Nanobody design against a secreted protein from Thalassomonas

The target was a secreted protein from Thalassomonas, with the sequence: MSYSPVASALIALLACQDSAILQIAKASTPEKKAYFQRQEAKIMCCFLDLLNELSEEGQQQILKVVKVEI

The starting nanobody, numbered sequentially along its chain, was: QVQLVESGGGLVQPGGSLRLSCAASGFTISDYRMSWVRQAPGEGFEWVSSIFPDGSTQDGDSAKGRFTTSRDDAKNTLYLQMSNLQPEDTGVYYCATRSNDDDDRRRHSWGQGTQVTVSS

The predicted pose of the binder on its target:
């Protein structure tokens, strides 16, 4: 699958977000859990910042159809 | 099928309160991180808050001290309690998550949004 550079970056951020969510679930201490929760929040903010640079049509395309294979 | 439906928006005066709801179907909300995101007129999307499976929350700068995110697992519903609302809180509020579908794929799912208007 071929995406624009911005779309590719958004997909990569979703993969990073998925990794952070997994680390939250696996965290053995409250400190590790809190750390990865903060990282997930940062990734969410980065995703939204980049999404905001797209046209309305580009945003809708990303939000409707993006899937990340596990 | 995953579906998120927001409700509870409306017109309030500055200093007022609202409780938003997000009814989820097609998945169990307590298994996934749930978020509130908003978009003011003519502005970009802004993260408001998230709640994690263990019930812990994280709040964005705009929500700290004024908004509380919670959920009712029996109703499969996410809530945002907003207080001391100001005109800059005006916008469309969406609930969002990333969940697995039947094909073991991660999806980014947003609801249709509910309008909050804070005006004299």

All structures and outcomes here were predicted by computation, and none was measured.

The first design made the replacement Phe52Tyr in the binder's CDR2 loop, and predicted binding was stronger. Phe52 had rested against target Ile24 and Gln37. Tyrosine kept that packing, extended it to Glu40, and formed hydrogen bonds to Glu40 and the backbone of Gln37. The added hydroxyl probably helped by finding polar partners while the ring stayed in place. Although binder Arg106 lost its salt bridge to target Asp18, Tyr52 was carried forward.

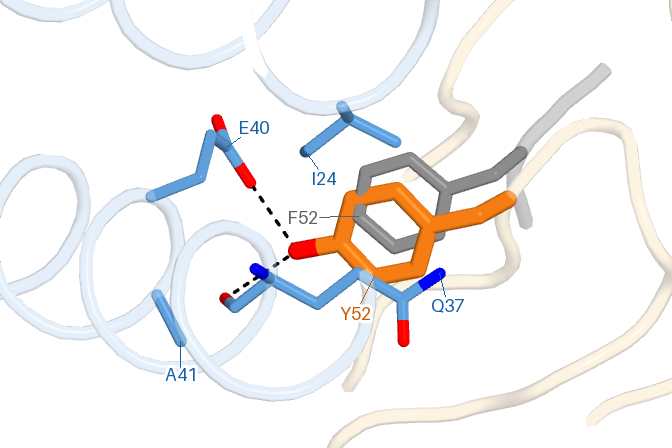
Phe52Tyr, with the old side chain in gray, the new one in orange, and target Ile24, Gln37, Glu40 and Ala41 in blue. Here and below, any dashes link polar atoms that lie close in one sampled model; the description keeps to bonds found in a majority of the models.

With Arg33Ala + Ser56Leu + His108Phe, one replacement in each CDR, predicted binding was much weaker than for the best design so far. Ala33 gave up the salt bridge to target Glu40, and Leu56 the hydrogen bond to target Gln37. Phe108 traded contact with target Leu14 for a hydrophobic patch of Ile43, Met44, Phe47 and Val66. The lost polar contacts may have outweighed that packing, or the larger ring may itself have been a burden.

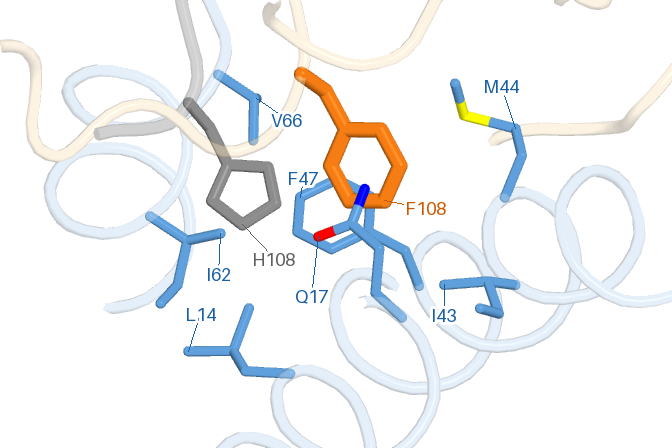
His108Phe beside target Leu14, Ile43, Met44, Phe47 and Val66.

Tyr52Ser + Arg98Phe + Ser109Thr had a strongly negative predicted effect. Ser52 only grazed target Gln37, without tyrosine's packing or hydrogen bonds. In CDR3, Phe98 lay against target Leu14, Gln17 and Met44 but could not reproduce arginine's salt bridge to Asp18, which paired with binder Arg106 instead. Position 109 remained peripheral, so the losses at 52 and 98 were the likelier causes.

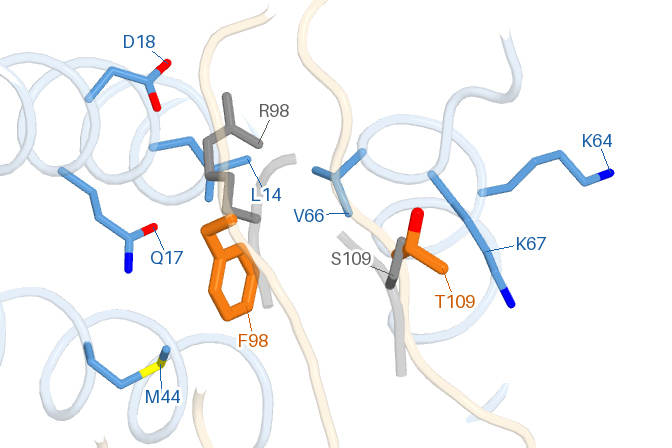
Arg98Phe + Ser109Thr with target Leu14, Gln17, Asp18, Met44 and Lys67.

The design carrying Ser35Ala + Tyr52Gly + Ser56Asp was expected to be a much weaker binder. Position 35 in CDR1 just brushed target Met44 both before and after. Gly52 had no side chain to fill the tyrosine's site, and Asp56 lost the hydrogen bond to target Gln37. The binder shifted on the target, suggesting that these CDR2 contacts had helped to fix its orientation.

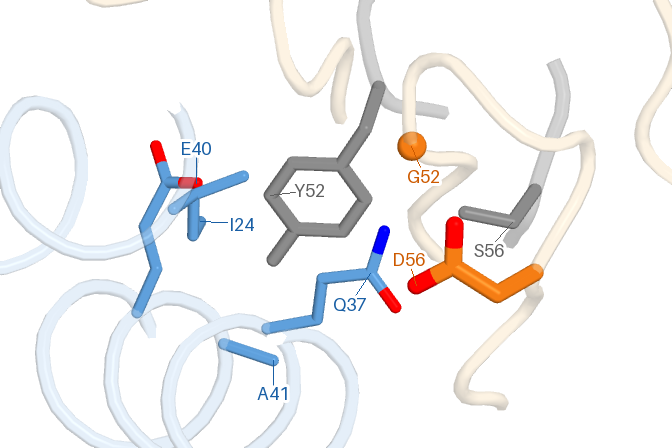
Tyr52Gly + Ser56Asp with target Ile24, Gln37, Glu40 and Ala41.

For Tyr52Arg + Ser56Asp + His108Ala, predicted binding was far weaker. The binder could not be placed reliably on the target, so no contacts were available to explain the result. Arg52 might in principle have paired with target Glu40, but a long, flexible side chain is a doubtful substitute for a packed ring.

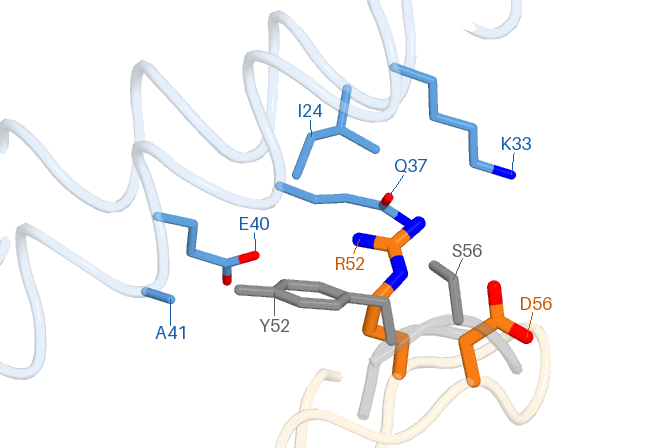
Tyr52Arg + Ser56Asp with target Ile24, Lys33, Gln37 and Glu40.

Gln58Leu, in CDR2, left predicted binding about the same. Glutamine had lain against target Gln37, Arg38 and Ala41, and leucine retained Gln37 and Arg38. The position seemed to supply packing with no need for an amide. The best design so far still carried only Phe52Tyr.

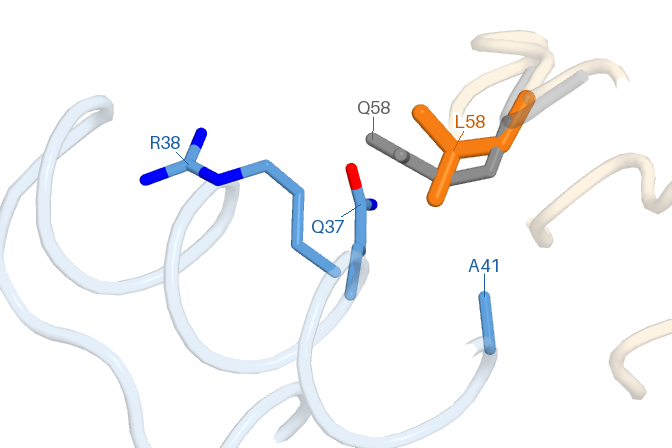
Gln58Leu beside target Gln37, Arg38 and Ala41.

Arg33Trp + Arg98Gly + Ser109Thr gave much weaker predicted binding. Trp33 spread across target Gln37, Glu40, Ala41 and Met44 and hydrogen-bonded to Glu40, while Gly98 and Thr109 made little or no contact. The salt bridges to target Glu40 and Asp18 were gone, the binder moved, and its Tyr52 lost the bond to the target's Gln37 backbone. Broader packing apparently could not make up for this disruption.

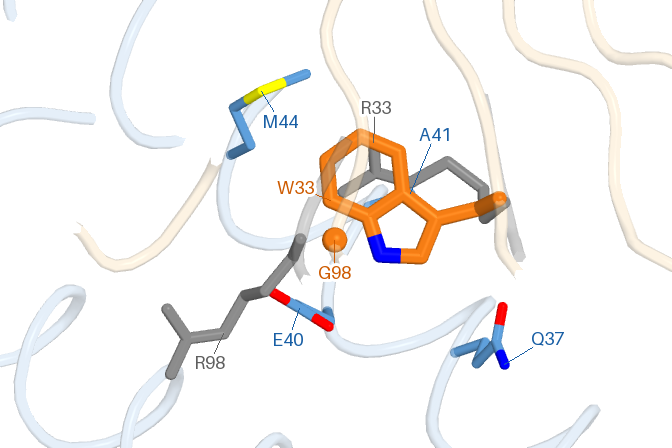
Arg33Trp + Arg98Gly with target Gln37, Glu40, Ala41 and Met44, the old binder superimposed on the new pose.

The predicted effect of Ser56Thr + Gln58Leu + Arg106Trp was positive. Thr56 packed against target Gln37 where serine had made a hydrogen bond, and binder Asp54 now hydrogen-bonded to that glutamine. Leu58 lay against target Gln37 and Arg38, and Trp106 in CDR3, like the arginine it replaced, had no lasting contact. Since Gln58Leu alone had been neutral, the gain probably involved the other replacements, perhaps through a closer fit around Gln37. All three joined Tyr52 in the best design so far.

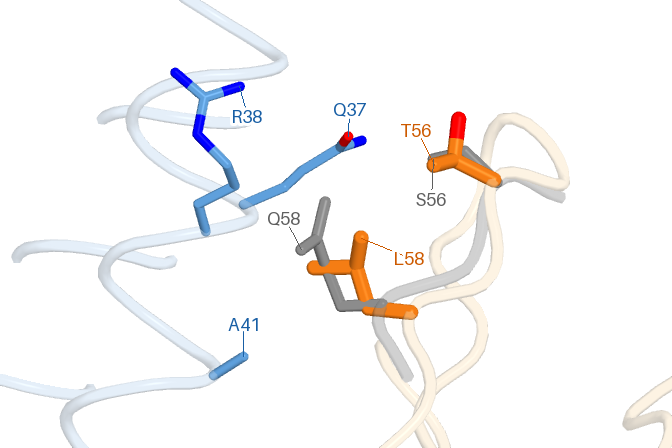
Ser56Thr + Gln58Leu with target Gln37, Arg38 and Ala41.

With Tyr52Gln + Asp54Ser + Arg105Ser, the nanobody was expected to be a far weaker binder. No dependable arrangement of the complex emerged, leaving the new contacts unknown. Arg105 had lacked a stable partner, so the more plausible costs were the Tyr52 ring and the salt bridge from Asp54 to target Lys33.

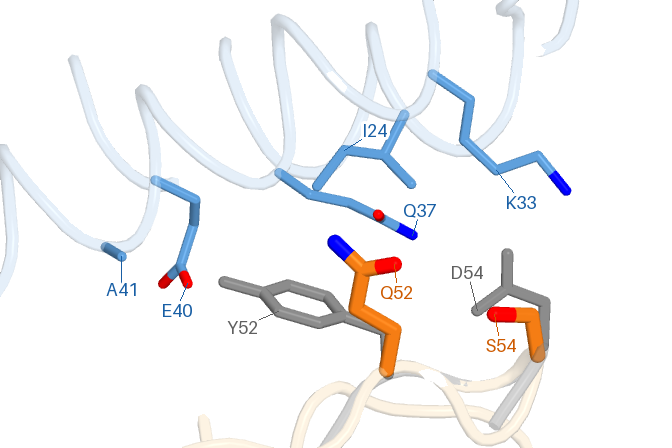
Tyr52Gln + Asp54Ser superimposed on the earlier design's pose, with target Ile24, Lys33, Gln37 and Glu40.

Thr56Val + Arg107Ile + His108Leu weakened predicted binding. Val56 still lay against target Gln37, and Ile107 gained contact with target Ile70. Leu108 kept target Val66 but not Val65, and the binder's framework residue Trp110 lost its packing against target Leu48. Those losses may have mattered, although binder Arg98 gained hydrogen bonds and the contacts pointed to no single cause.

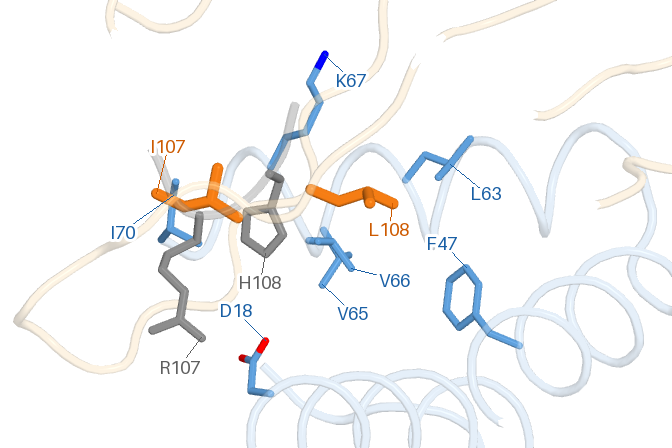
Arg107Ile + His108Leu with target Val65, Val66, Lys67 and Ile70.

Ile29Phe, in CDR1, had a negative predicted effect. Neither side chain made sustained contact with the target, so the cause was presumably indirect, with the larger ring disturbing nearby loops. Binder Arg33 lost packing against target Glu40, as did binder Leu58 against target Arg38, while CDR3 picked up new contacts.

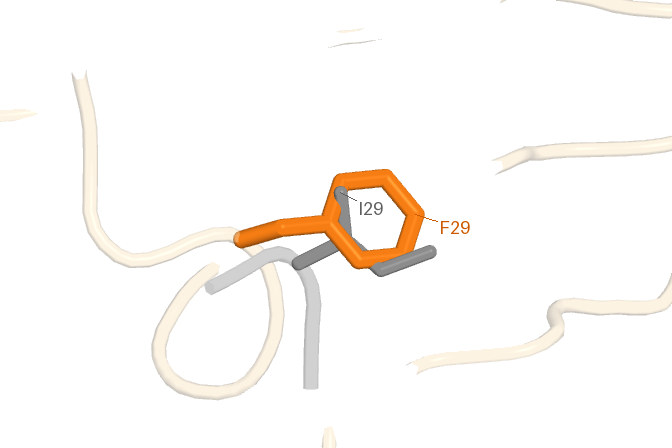
Ile29Phe, with no target residue near enough to be drawn.

For Arg33Ile + Arg107Val + His108Ser, predicted binding was stronger. Ile33 gave up the salt bridge to target Glu40 but still packed against it and also reached Ile21. Val107, like the arginine before it, had no stable partner. Ser108 kept histidine's packing against target Val66 and added a hydrogen bond between their backbones. Binder Arg98 and Trp106 both closed onto target Ile21, with Trp106 also meeting Asp18. Better burial of Ile21 and the backbone pairing were plausible reasons, though no replacement was isolated. All three were carried forward.

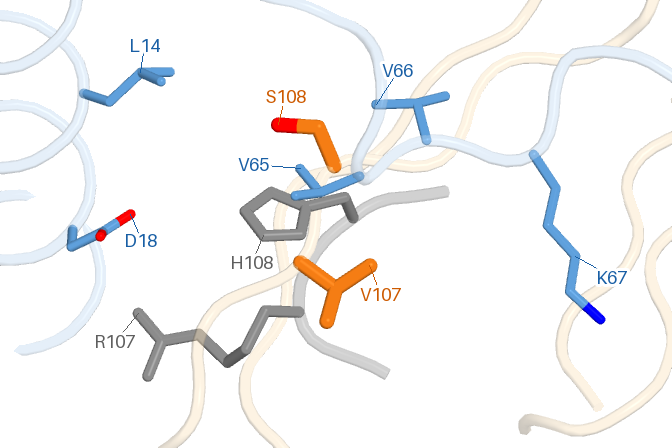
Arg107Val + His108Ser with target Leu14, Asp18, Val65, Val66 and Lys67.

Tyr52Phe + Arg98Thr + Ser109Arg made predicted binding much weaker than for the best design so far. Phe52 preserved the ring's packing but lost its hydrogen bonds. Thr98 hydrogen-bonded to target Gln17, yet lacked arginine's salt bridge to Asp18 and its packing along Leu14, Gln17 and Ile21. Arg109 scarcely reached target Lys67, and the binder shifted. The hydroxyl at 52 and the long, charged side chain at 98 were probably both missed.

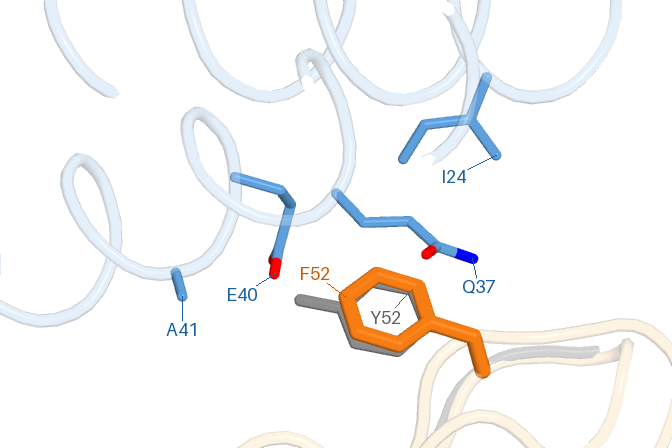
Tyr52Phe beside target Ile24, Gln37, Glu40 and Ala41.

The single replacement Ser108Tyr was expected to give a weaker binder. Tyrosine reached target Leu14, Met44 and Phe47 as well as Val66, but the backbone hydrogen bond to Val66 disappeared, and binder Trp106 left target Ile21 and Leu22. Fitting a large ring into this hydrophobic patch seemed to pull the rest of CDR3 away from more useful contacts.

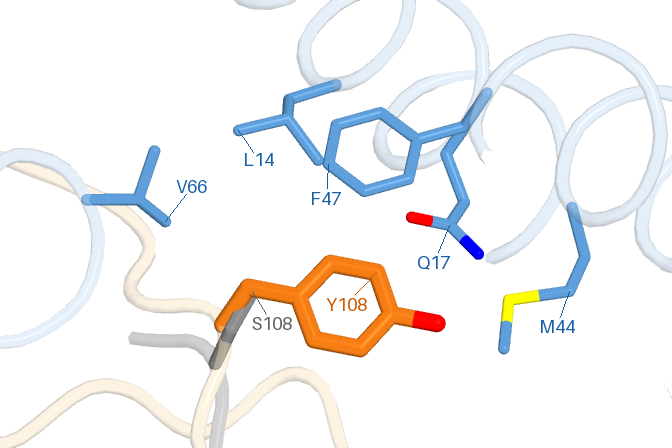
Ser108Tyr beside target Leu14, Gln17, Met44, Phe47 and Val66.

With Asp54Leu + Ser108Tyr + Ser109Tyr, the predicted effect was negative. Leu54 touched target Lys33 but could form neither the salt bridge to it nor the hydrogen bond to Gln37. Tyr108 entered the hydrophobic patch and paired its backbone with target Ile62 and Lys64 instead of Val66, while Tyr109 lay against Lys64 and Val66. The binder moved, and its Arg98 and Trp106 both lost target Ile21. The new contacts apparently did not repay those they displaced.

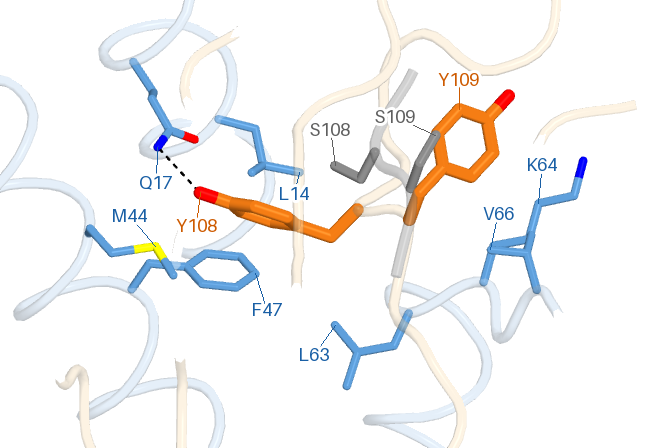
Ser108Tyr + Ser109Tyr with target Leu14, Met44, Phe47, Lys64 and Val66.

Thr56Gly + Val107Lys + Ser108Leu led to weaker predicted binding. Gly56 lost contact with target Gln37. Lys107 formed a salt bridge to target Glu69, and Leu108 packed against target Phe47 and Val68, moving its backbone pairing from Val66 to Glu69. Binder Trp106 left target Asp18 and Ile21 for Ile11, and binder Tyr52 lost packing against target Glu40. Either the thinner CDR2 contact or the rearranged CDR3 could have been responsible.

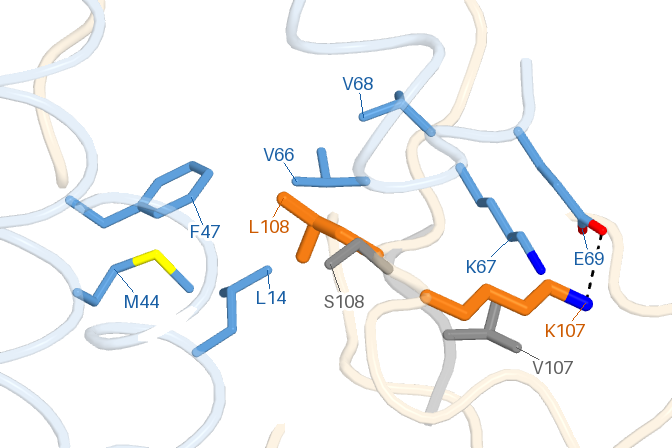
Val107Lys + Ser108Leu with target Phe47, Val66, Val68 and Glu69.

After Ser109Arg alone, predicted binding was essentially unchanged. Serine had no lasting contact, whereas arginine formed a salt bridge to target Glu69, and binder Tyr52 lost packing against target Glu40. An ion pair near the end of the target chain may have added little because water competes for exposed charges. The replacement was not kept.

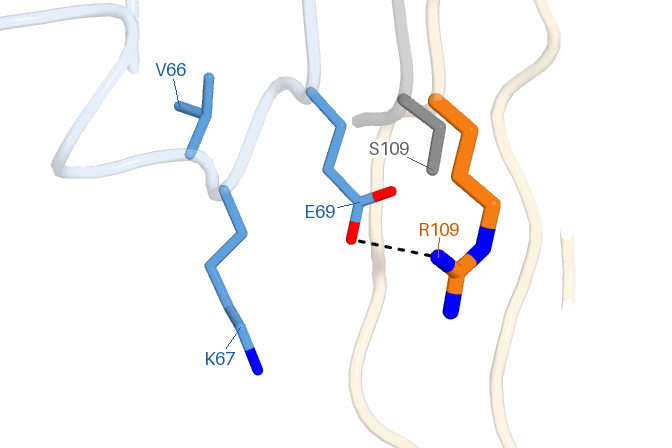
Ser109Arg beside target Val66, Lys67 and Glu69.

The best design overall carried Arg33Ile + Phe52Tyr + Ser56Thr + Gln58Leu + Arg106Trp + Arg107Val + His108Ser. Its interface was modelled with confidence, and it was expected to be a much stronger binder than the starting nanobody. Its sequence was: QVQLVESGGGLVQPGGSLRLSCAASGFTISDYIMSWVRQAPGEGFEWVSSIYPDGTTLDGDSAKGRFTTSRDDAKNTLYLQMSNLQPEDTGVYYCATRSNDDDDRWVSSWGQGTQVTVSS

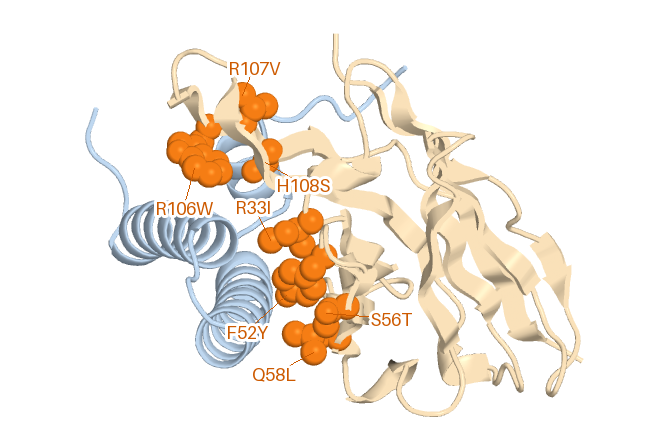
The whole final complex, with the target in pale blue, the binder in pale orange, and side chains that differ from the start as orange spheres.

The predictions most clearly favored tyrosine at binder position 52, where a ring packed against target Ile24, Gln37 and Glu40 and a hydroxyl supplied hydrogen bonds. Around it, they favored an acidic residue at 54 facing target Lys33 and a compact threonine at 56 against target Gln37, with either leucine or glutamine tolerated at 58. The target helix from Leu14 to Leu22 was best served by a combination of binder Arg98, paired with Asp18, and hydrophobic Ile33 and Trp106 around Ile21. A small serine at 108 suited backbone pairing with target Val66. Binder framework residues Val37, Phe45, Trp47 and Trp110 covered the largely hydrophobic target surface around Met44, Leu48, Leu51 and Leu63, although alternatives there were never tried.

The predictions disfavored phenylalanine at 29, large hydrophobic side chains at 108, and every design that replaced Tyr52, Asp54 or Arg98, though many of those replacements came in groups. Extra packing or a peripheral salt bridge was generally not worth disturbing the contacts around target Ile21, Gln37 and Glu40.